Engineer: The target is a GIY-YIG nuclease family protein from Undibacterium. Its sequence, possibly just one domain, is: MMSSTAQQHGRYSEPKRLHGVPGNVYILRNSGLKEGLLQIGLSRRSGWAKALELNRDKANIIPGSFECVFEIRAQDGGGALEAIMLALQNKRCGRREQDFFEIELHRAEAIITQCVREADLKFQNRYRHESALREYLEKEQAQNAPEETIEPIVQEGIFKKAFSWMSKAIN

The starting design is an 84-residue minibinder: MDLKRVIESESGVRAEERYRSSHSVTVRLPDYGVNVSLYKSTPDDIPYLVLDGDDDSFKEIQVPAPEWEEAAREMIREVVAARR

Predicted starting complex, target first:
Amino acid sequence: MMSSTAQQHGRYSEPKRLHGVPGNVYILRNSGLKEGLLQIGLSRRSGWAKALELNRDKANIIPGSFECVFEIRAQDGGGALEAIMLALQNKRCGRREQDFFEIELHRAEAIITQCVREADLKFQNRYRHESALREYLEKEQAQNAPEETIEPIVQEGIFKKAFSWMSKAIN
Amino acid sequence: MDLKRVIESESGVRAEERYRSSHSVTVRLPDYGVNVSLYKSTPDDIPYLVLDGDDDSFKEIQVPAPEWEEAAREMIREVVAARR
């Protein structure tokens, strides 16, 4: 039996700290477990490679064979996995480190797909916002070349000042 | 579009499709002990190709959509050359 140990936590998925790194969210099913019991994880490798890895792992005491039944690529693997685990927390069952969830496959696919899409959008929007802000500040600095005090106030003061200018400049 | 057919266009390479959905397709090359996956439905619309070997080899590339077929062929040529 069956209290998890620290060594077993995360064994069935790749490192969860793949924030800002592409990754594959996969769903595995196991022939020795009931149909609605799904293993959900994240890996840089394909879900089929992950299933094969688990099936070859002699330390794995779960009967049956793992099979990848769904996979979707996330641009921000860590962000996607975090959202997925939160969305599915009330479906988690068994030992927590094994990442098993009791849920119908098509419902899990829908939830995971939505979480991945939302995480990817947040990731892309953050980079777009930072790029646009950097470009704006560079233009402000070029227009104010005669004044050499710009860099010290670029942090917070420029943001507030820029918003004010943009509001009035629109007229 | 058909990853299996693109791979099979290389000199006698045998390929078996293992998974297909709107998000991805995975093909196994049984004679080489590798899987090749194409991830199609991404938010930036730029496909990824991933190669996973039974020997824990791993390669991942992101390619613009019109270039994915030639990128897949190049990946397969590297696999075949290494096995020789």
């Amino acid at each position: 039996m069956m209290s998890s140990t620290a060594q077993q936590h995360g064994r069935y998925s790749e490192p969860k700290r793949l924030h800002g790194v592409p990754g594959n969210v996969y769903i595995l099913r196991n022939s020795g477990l009931k149909e609605g019991l799904l293993q959900i994880g994240l890996s840089r490798r394909s879900g089929w490679a992950k299933a094969l890895e688990l099936n070859r792992d002699k330390a794995n005491i779960i009967p049956g064979s793992f099979e990848c039944v769904f996979e979707i690529r996330a641009q921000d693997g860590g962000g996607a996995l975090e959202a997925i685990m939160l969305a599915l927390q009330n479906k988690r069952c068994g030992r927590r480190e094994q990442d098993f969830f009791e849920i119908e496959l098509h419902r899990a696919e829908a939830i995971i797909t939505q979480c991945v899409r939302e995480a990817d959008l947040k990731f892309q929007n953050r980079y777009r916002h930072e790029s646009a802000l950097r470009e704006y500040l560079e233009k402000e600095q070029a227009q104010n070349a005669p004044e050499e005090t710009i860099e010290p106030i670029v942090q917070e003061g420029i943001f507030k000042k820029a918003f004010s200018w943009m509001s009035k400049a629109i007229n | 579009m058909d990853l299996k057919r693109v791979i099979e266009s290389e000199s006698g390479v045998r390929a078996e499709e293992r998974y297909r959905s709107s998000h991805s397709v995975t093909v196994r090359l049984p004679d080489y002990g590798v899987n090749v996956s194409l991830y199609k439905s991404t938010p930036d619309d730029i496909p990824y190709l991933v190669l996973d070997g039974d020997d824990d080899s791993f390669k991942e590339i992101q390619v613009p959509a019109p270039e994915w077929e030639e990128a897949a062929r190049e990946m397969i040529r590297e696999v075949v050359a290494a096995r020789r």

Where does it sit?

Analyst: Against the target's strand around F70 to R73 and the loop carrying R44 and R45, a surface that mixes hydrophobic and charged side chains. All the structures and binding effects here come from evaluating modelled interfaces, not from measurement.

Engineer: What happens with S41→Y and Y48→I in the binder?

Analyst: The design is a poorer predicted binder. Loop residue S41 has no lasting target contact, while Y48, on strand 4, rests against the target's P22 and R73. Isoleucine may cover them less well, but the new placement is uncertain and the two changes can't be separated.

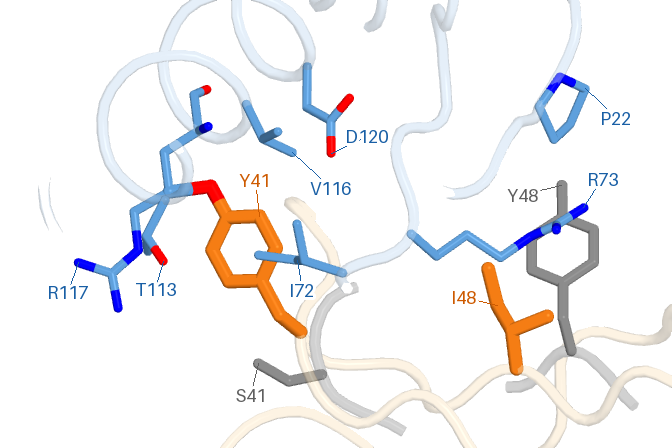
S41→Y and Y48→I near target P22, R73 and R117, with old side chains gray, new ones orange and target residues blue. Throughout, dashed lines are the polar contacts of just the one model drawn; the discussion ignores those that don't recur across predictions.

Engineer: And V36→I with F58→S?

Analyst: That gives a much poorer predicted binder, with no reliable docking. V36, on strand 3, makes no consistent contact. F58, on strand 5, lies against the target's R44 and R45. Arginines can pack along an aromatic ring, so losing it may contribute.

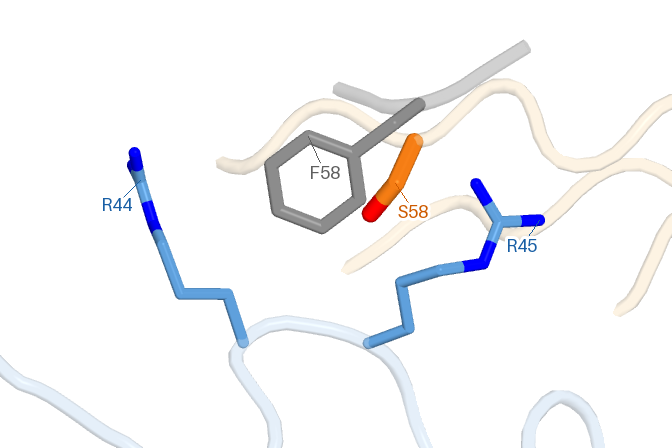
F58→S by target R44 and R45, overlaid on the template's pose.

Engineer: How about E60→R, also on strand 5?

Analyst: It is a far poorer predicted binder. E60 forms salt bridges with the target's R44 and R73. The variant's position is unresolved, but a positive charge between those arginines probably turns attraction into repulsion.

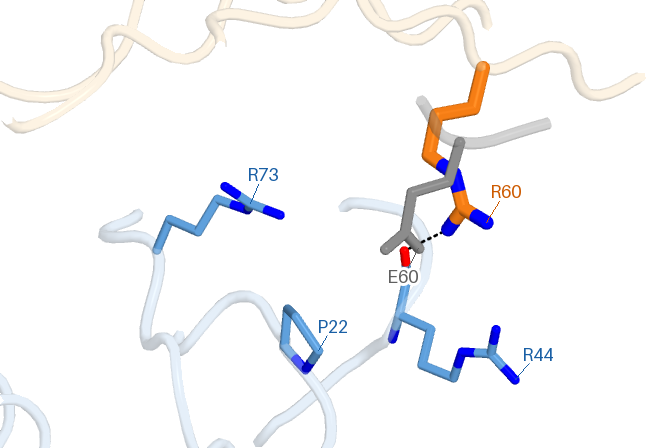
E60→R with target P22, R44 and R73.

Engineer: What do Y19→I and S57→D do?

Analyst: Together they make a much poorer predicted binder. Y19, on strand 1, sits against the target's F70, while S57, on strand 5, only grazes target R45. The lost aromatic pairing could matter, though without a dependable pose either change could be responsible.

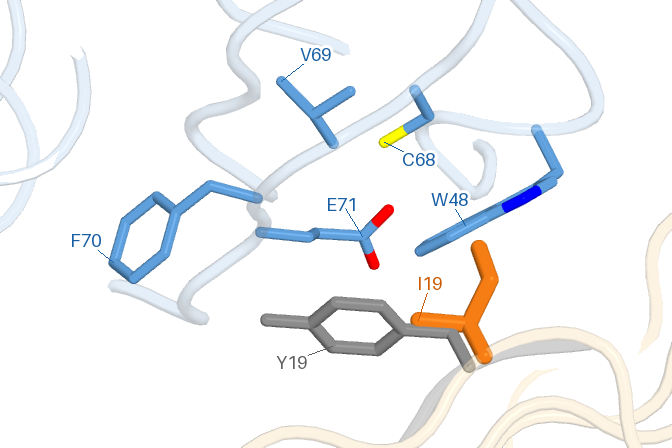
Y19→I beside target C68 to E71, overlaid on the template's pose.

Engineer: Suppose we combine Y39→D and E60→L.

Analyst: The result is a far poorer predicted binder, with no settled placement. Y39, on strand 3, hydrogen-bonds to the target's N24 and E71 and lies against both and R73. Aspartate lacks its reach, and leucine cannot keep E60's salt bridges.

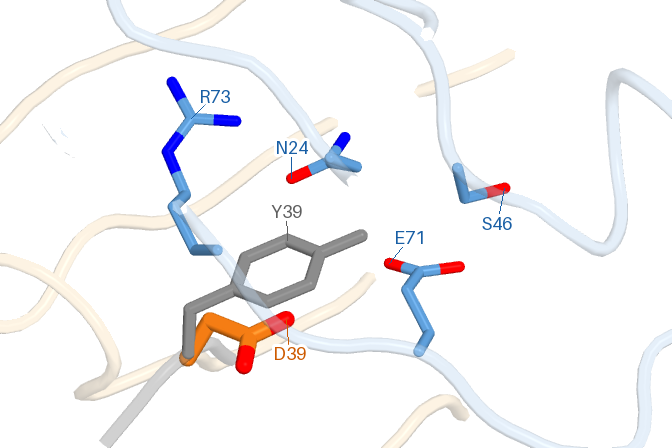
Y39→D near target N24, E71 and R73, overlaid on the template's pose.

Engineer: And Y39→D alone?

Analyst: By itself it yields a much poorer predicted binder, again without a trustworthy pose. Aspartate removes the ring and the hydroxyl, and likely brings an unwelcome negative charge near the target's E71.

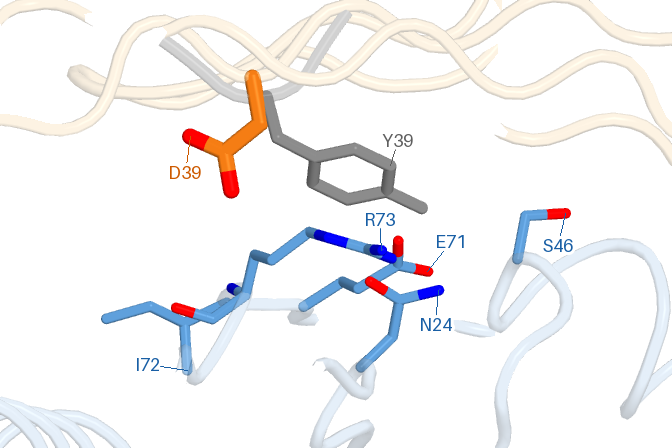
Y39→D with target N24, E71, I72 and R73, overlaid on the template's pose.

Engineer: What about Y19→N with E60→Q?

Analyst: This pair is a poorer predicted binder, so the starting design remains the template. Asparagine offers the target's F70 little hydrophobic surface, and glutamine has no charge for R44 and R73. Both are plausible costs, but the docking is too uncertain to tell.

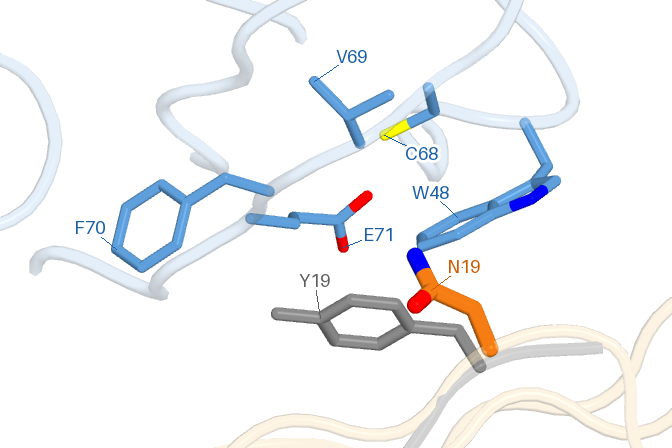
Y19→N beside target C68 to E71, overlaid on the template's pose.

Engineer: How do S22→P and Y48→W fare?

Analyst: They produce a better predicted binder, which becomes the template. Binder loop position 22 has no stable contact before or after. The new tryptophan meets the target's P22 and R73 as tyrosine does, while binder D52 loses its hydrogen bond to S46 and its contact with A49. The broader ring may fit better, or proline may stiffen the loop; neither is isolated.

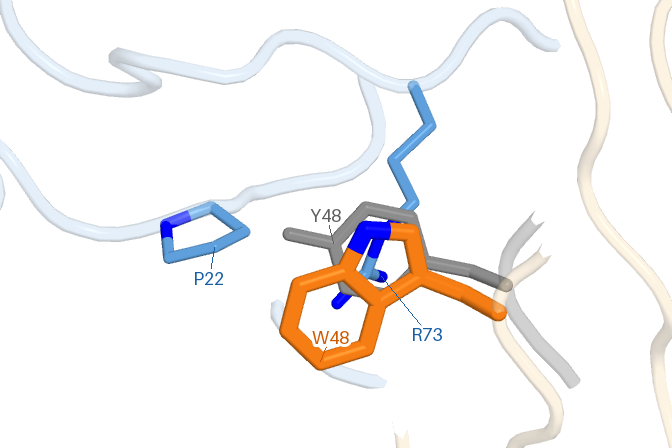
Y48→W with target P22 and R73.

Engineer: On that template, what about R28→Q and E60→L?

Analyst: We get a far poorer predicted binder that docks unreliably. R28, on strand 2, leans on the target's W48 but also sits near its R56. Glutamine should ease that repulsion, yet any benefit seems outweighed, perhaps by losing E60's salt bridges.

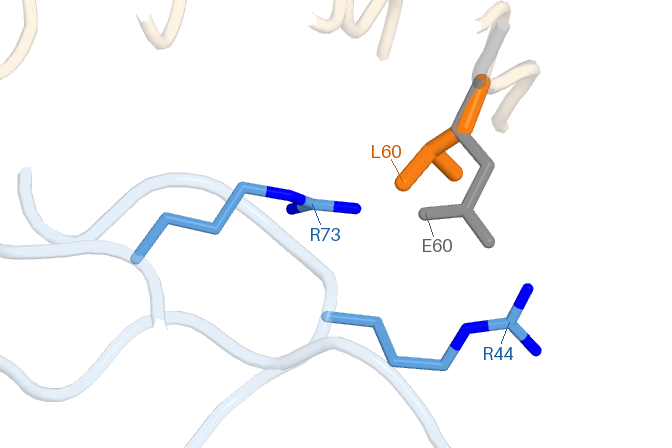
E60→L by target R44 and R73, overlaid on the template's pose.

Engineer: And the loop change D54→I?

Analyst: A much poorer predicted binder results. In the template, D54 pairs with the target's R56; isoleucine touches target L52 instead. The binder moves, gaining contacts at R45 and S46 while its Y19 loses C68 and E71. The charge pair may help hold the orientation.

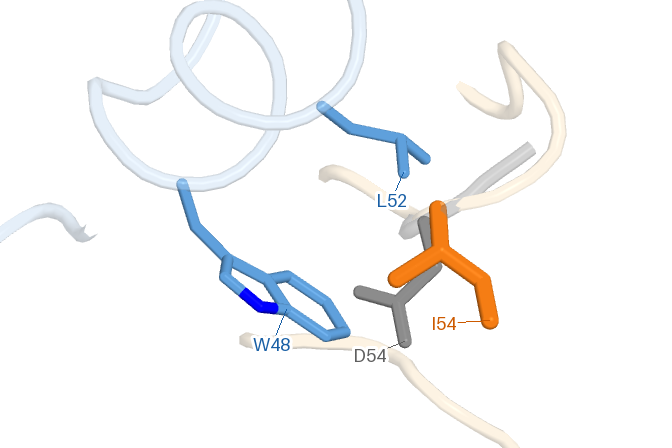
D54→I near target W48 and L52, with the old binder overlaid on the new pose.

Engineer: What does E60→H give?

Analyst: It gives a poorer predicted binder. The pose changes, and histidine touches the target's P22 and hydrogen-bonds to R73, but the salt bridges are gone. Like the other replacements here it lacks a negative charge, which appears to be what these arginines favor.

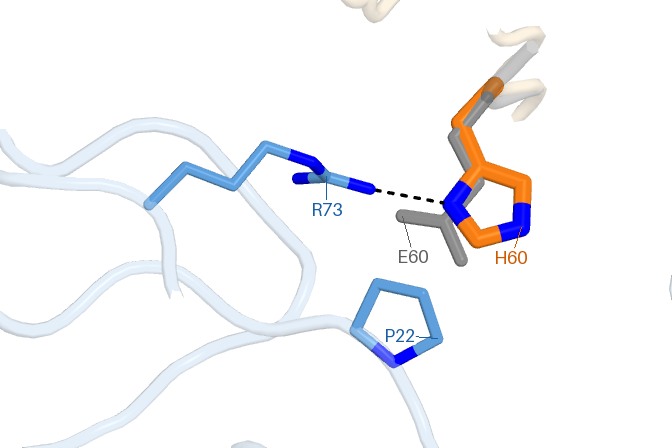
E60→H by target P22 and R73, with the old binder overlaid on the new pose.

Engineer: How about Y39→V?

Analyst: That design is a poorer predicted binder. Valine still touches the target's R73 but loses N24 and E71. The binder repositions, picking up contacts with E71, I72 and R73 and dropping backbone hydrogen bonds to R45 and R117. Together with the aspartate result, this suggests tyrosine's length and hydroxyl are useful.

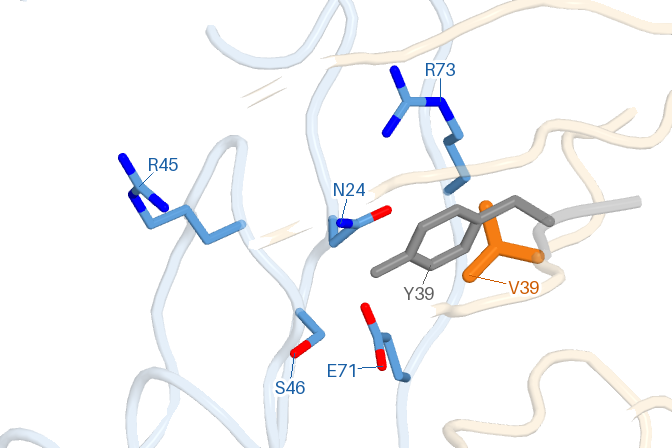
Y39→V with target N24, E71 and R73.

Engineer: What about P43→V, in the loop after strand 3?

Analyst: It is a better predicted binder and takes over as the template. Proline has no persistent contact, whereas valine nestles against D120, L121 and Q124 on a target helix. As the binder shifts, its T42 touches I72, hydrogen-bonds to D120 and takes over S41's backbone bond to R117. Removing proline may free the loop to reach the helix, where valine suits the hydrophobic L121.

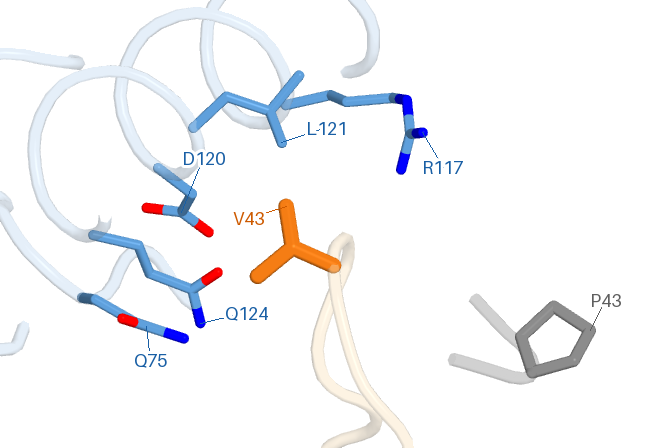
P43→V by target D120, L121 and Q124, with the old binder overlaid on the new pose.

Engineer: And F58→S on its own?

Analyst: Alone, it makes a poorer predicted binder. The ring's contact with the target's R44 and R45 shrinks to a slight brush with R44. Binder D56 also loses its backbone bond to R45, and E60 its salt bridge to R44, so the ring may hold those arginines in place.

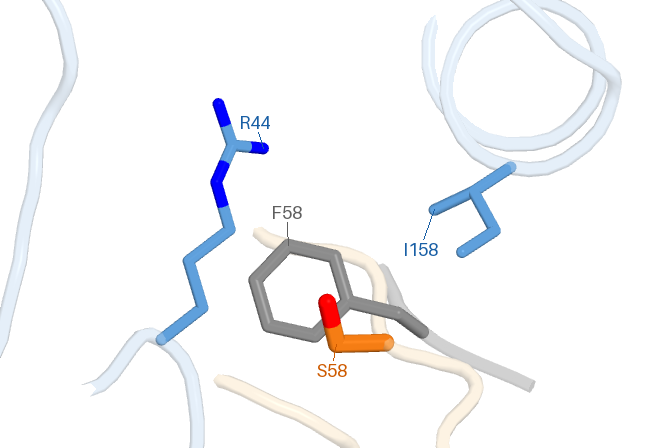
F58→S by target R44, with the old binder overlaid on the new pose.

Engineer: What happens with Y19→F and H23→Y?

Analyst: The combination is a better predicted binder and is carried forward. In the template, Y19 covers the target's C68 to E71 and hydrogen-bonds to the backbone of F70 and E71. Phenylalanine keeps the coverage without those bonds. Loop residue Y23 retains histidine's contacts with F70 and I72 and adds T113, while binder S21 and S24 gain hydrogen bonds to E71's backbone and side chain, respectively. Broader aromatic coverage may help, but neither change can claim the gain alone.

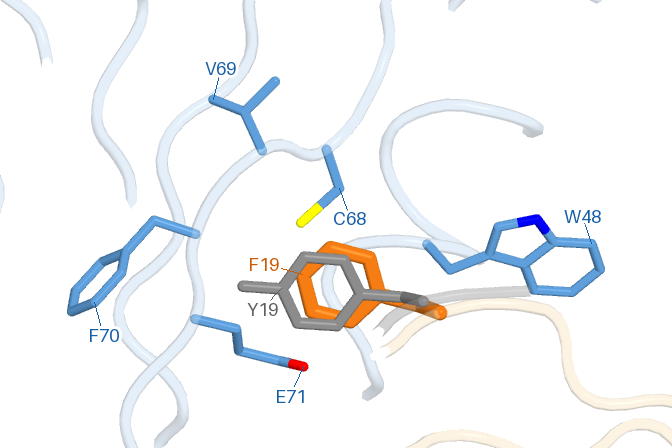
Y19→F beside target C68, V69, F70 and E71.

Engineer: And D52→H, on strand 4?

Analyst: It is a comparable predicted binder, so the template stays. Histidine still lies against the target's R45, with a hydrogen bond replacing the salt bridge. Binder S24 gains contact with E71, while R28 loses W48, and Y39 and G53 lose hydrogen bonds to E71 and R45. Negative charge seems less important here than at position 60.

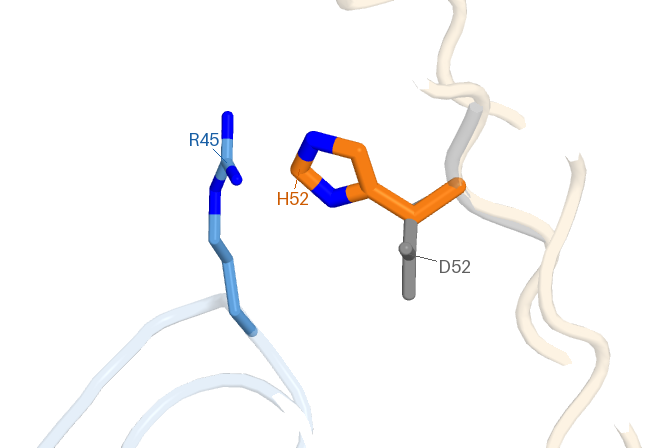
D52→H by target R45, with the old binder overlaid on the new pose.

Engineer: Which design comes out best overall?

Analyst: The one carrying Y19→F, S22→P, H23→Y, P43→V and Y48→W. It is a far better predicted binder than the start, with a confidently modelled interface. Its sequence is: MDLKRVIESESGVRAEERFRSPYSVTVRLPDYGVNVSLYKSTVDDIPWLVLDGDDDSFKEIQVPAPEWEEAAREMIREVVAARR

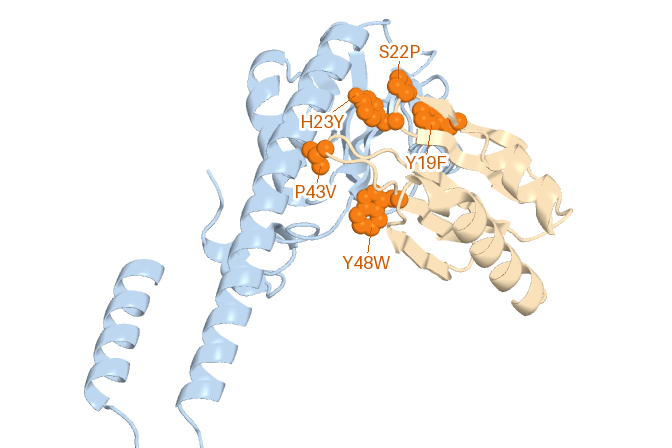
The final complex, with the target pale blue, the binder pale orange and side chains that differ from the start as orange spheres.

Engineer: So what does this target want from a binder?

Analyst: The predictions favor aromatic rings along its strand and over its arginines: binder F19 and Y23 around F70, Y39 bonding to N24 and E71, W48 against P22 and R73, and F58 against R44. The evidence is most direct for Y39 and F58, since the others change only in pairs. They also favor acids at binder position 60, between R44 and R73, and at 54, near R56, though 52 tolerates histidine. Valine at 43 extends the interface to the helix around L121.

The changes to avoid are removing or reversing the charge at 60, trading D54 for a hydrophobic residue like isoleucine, and shrinking the rings at 39 or 58, especially to an acid at 39.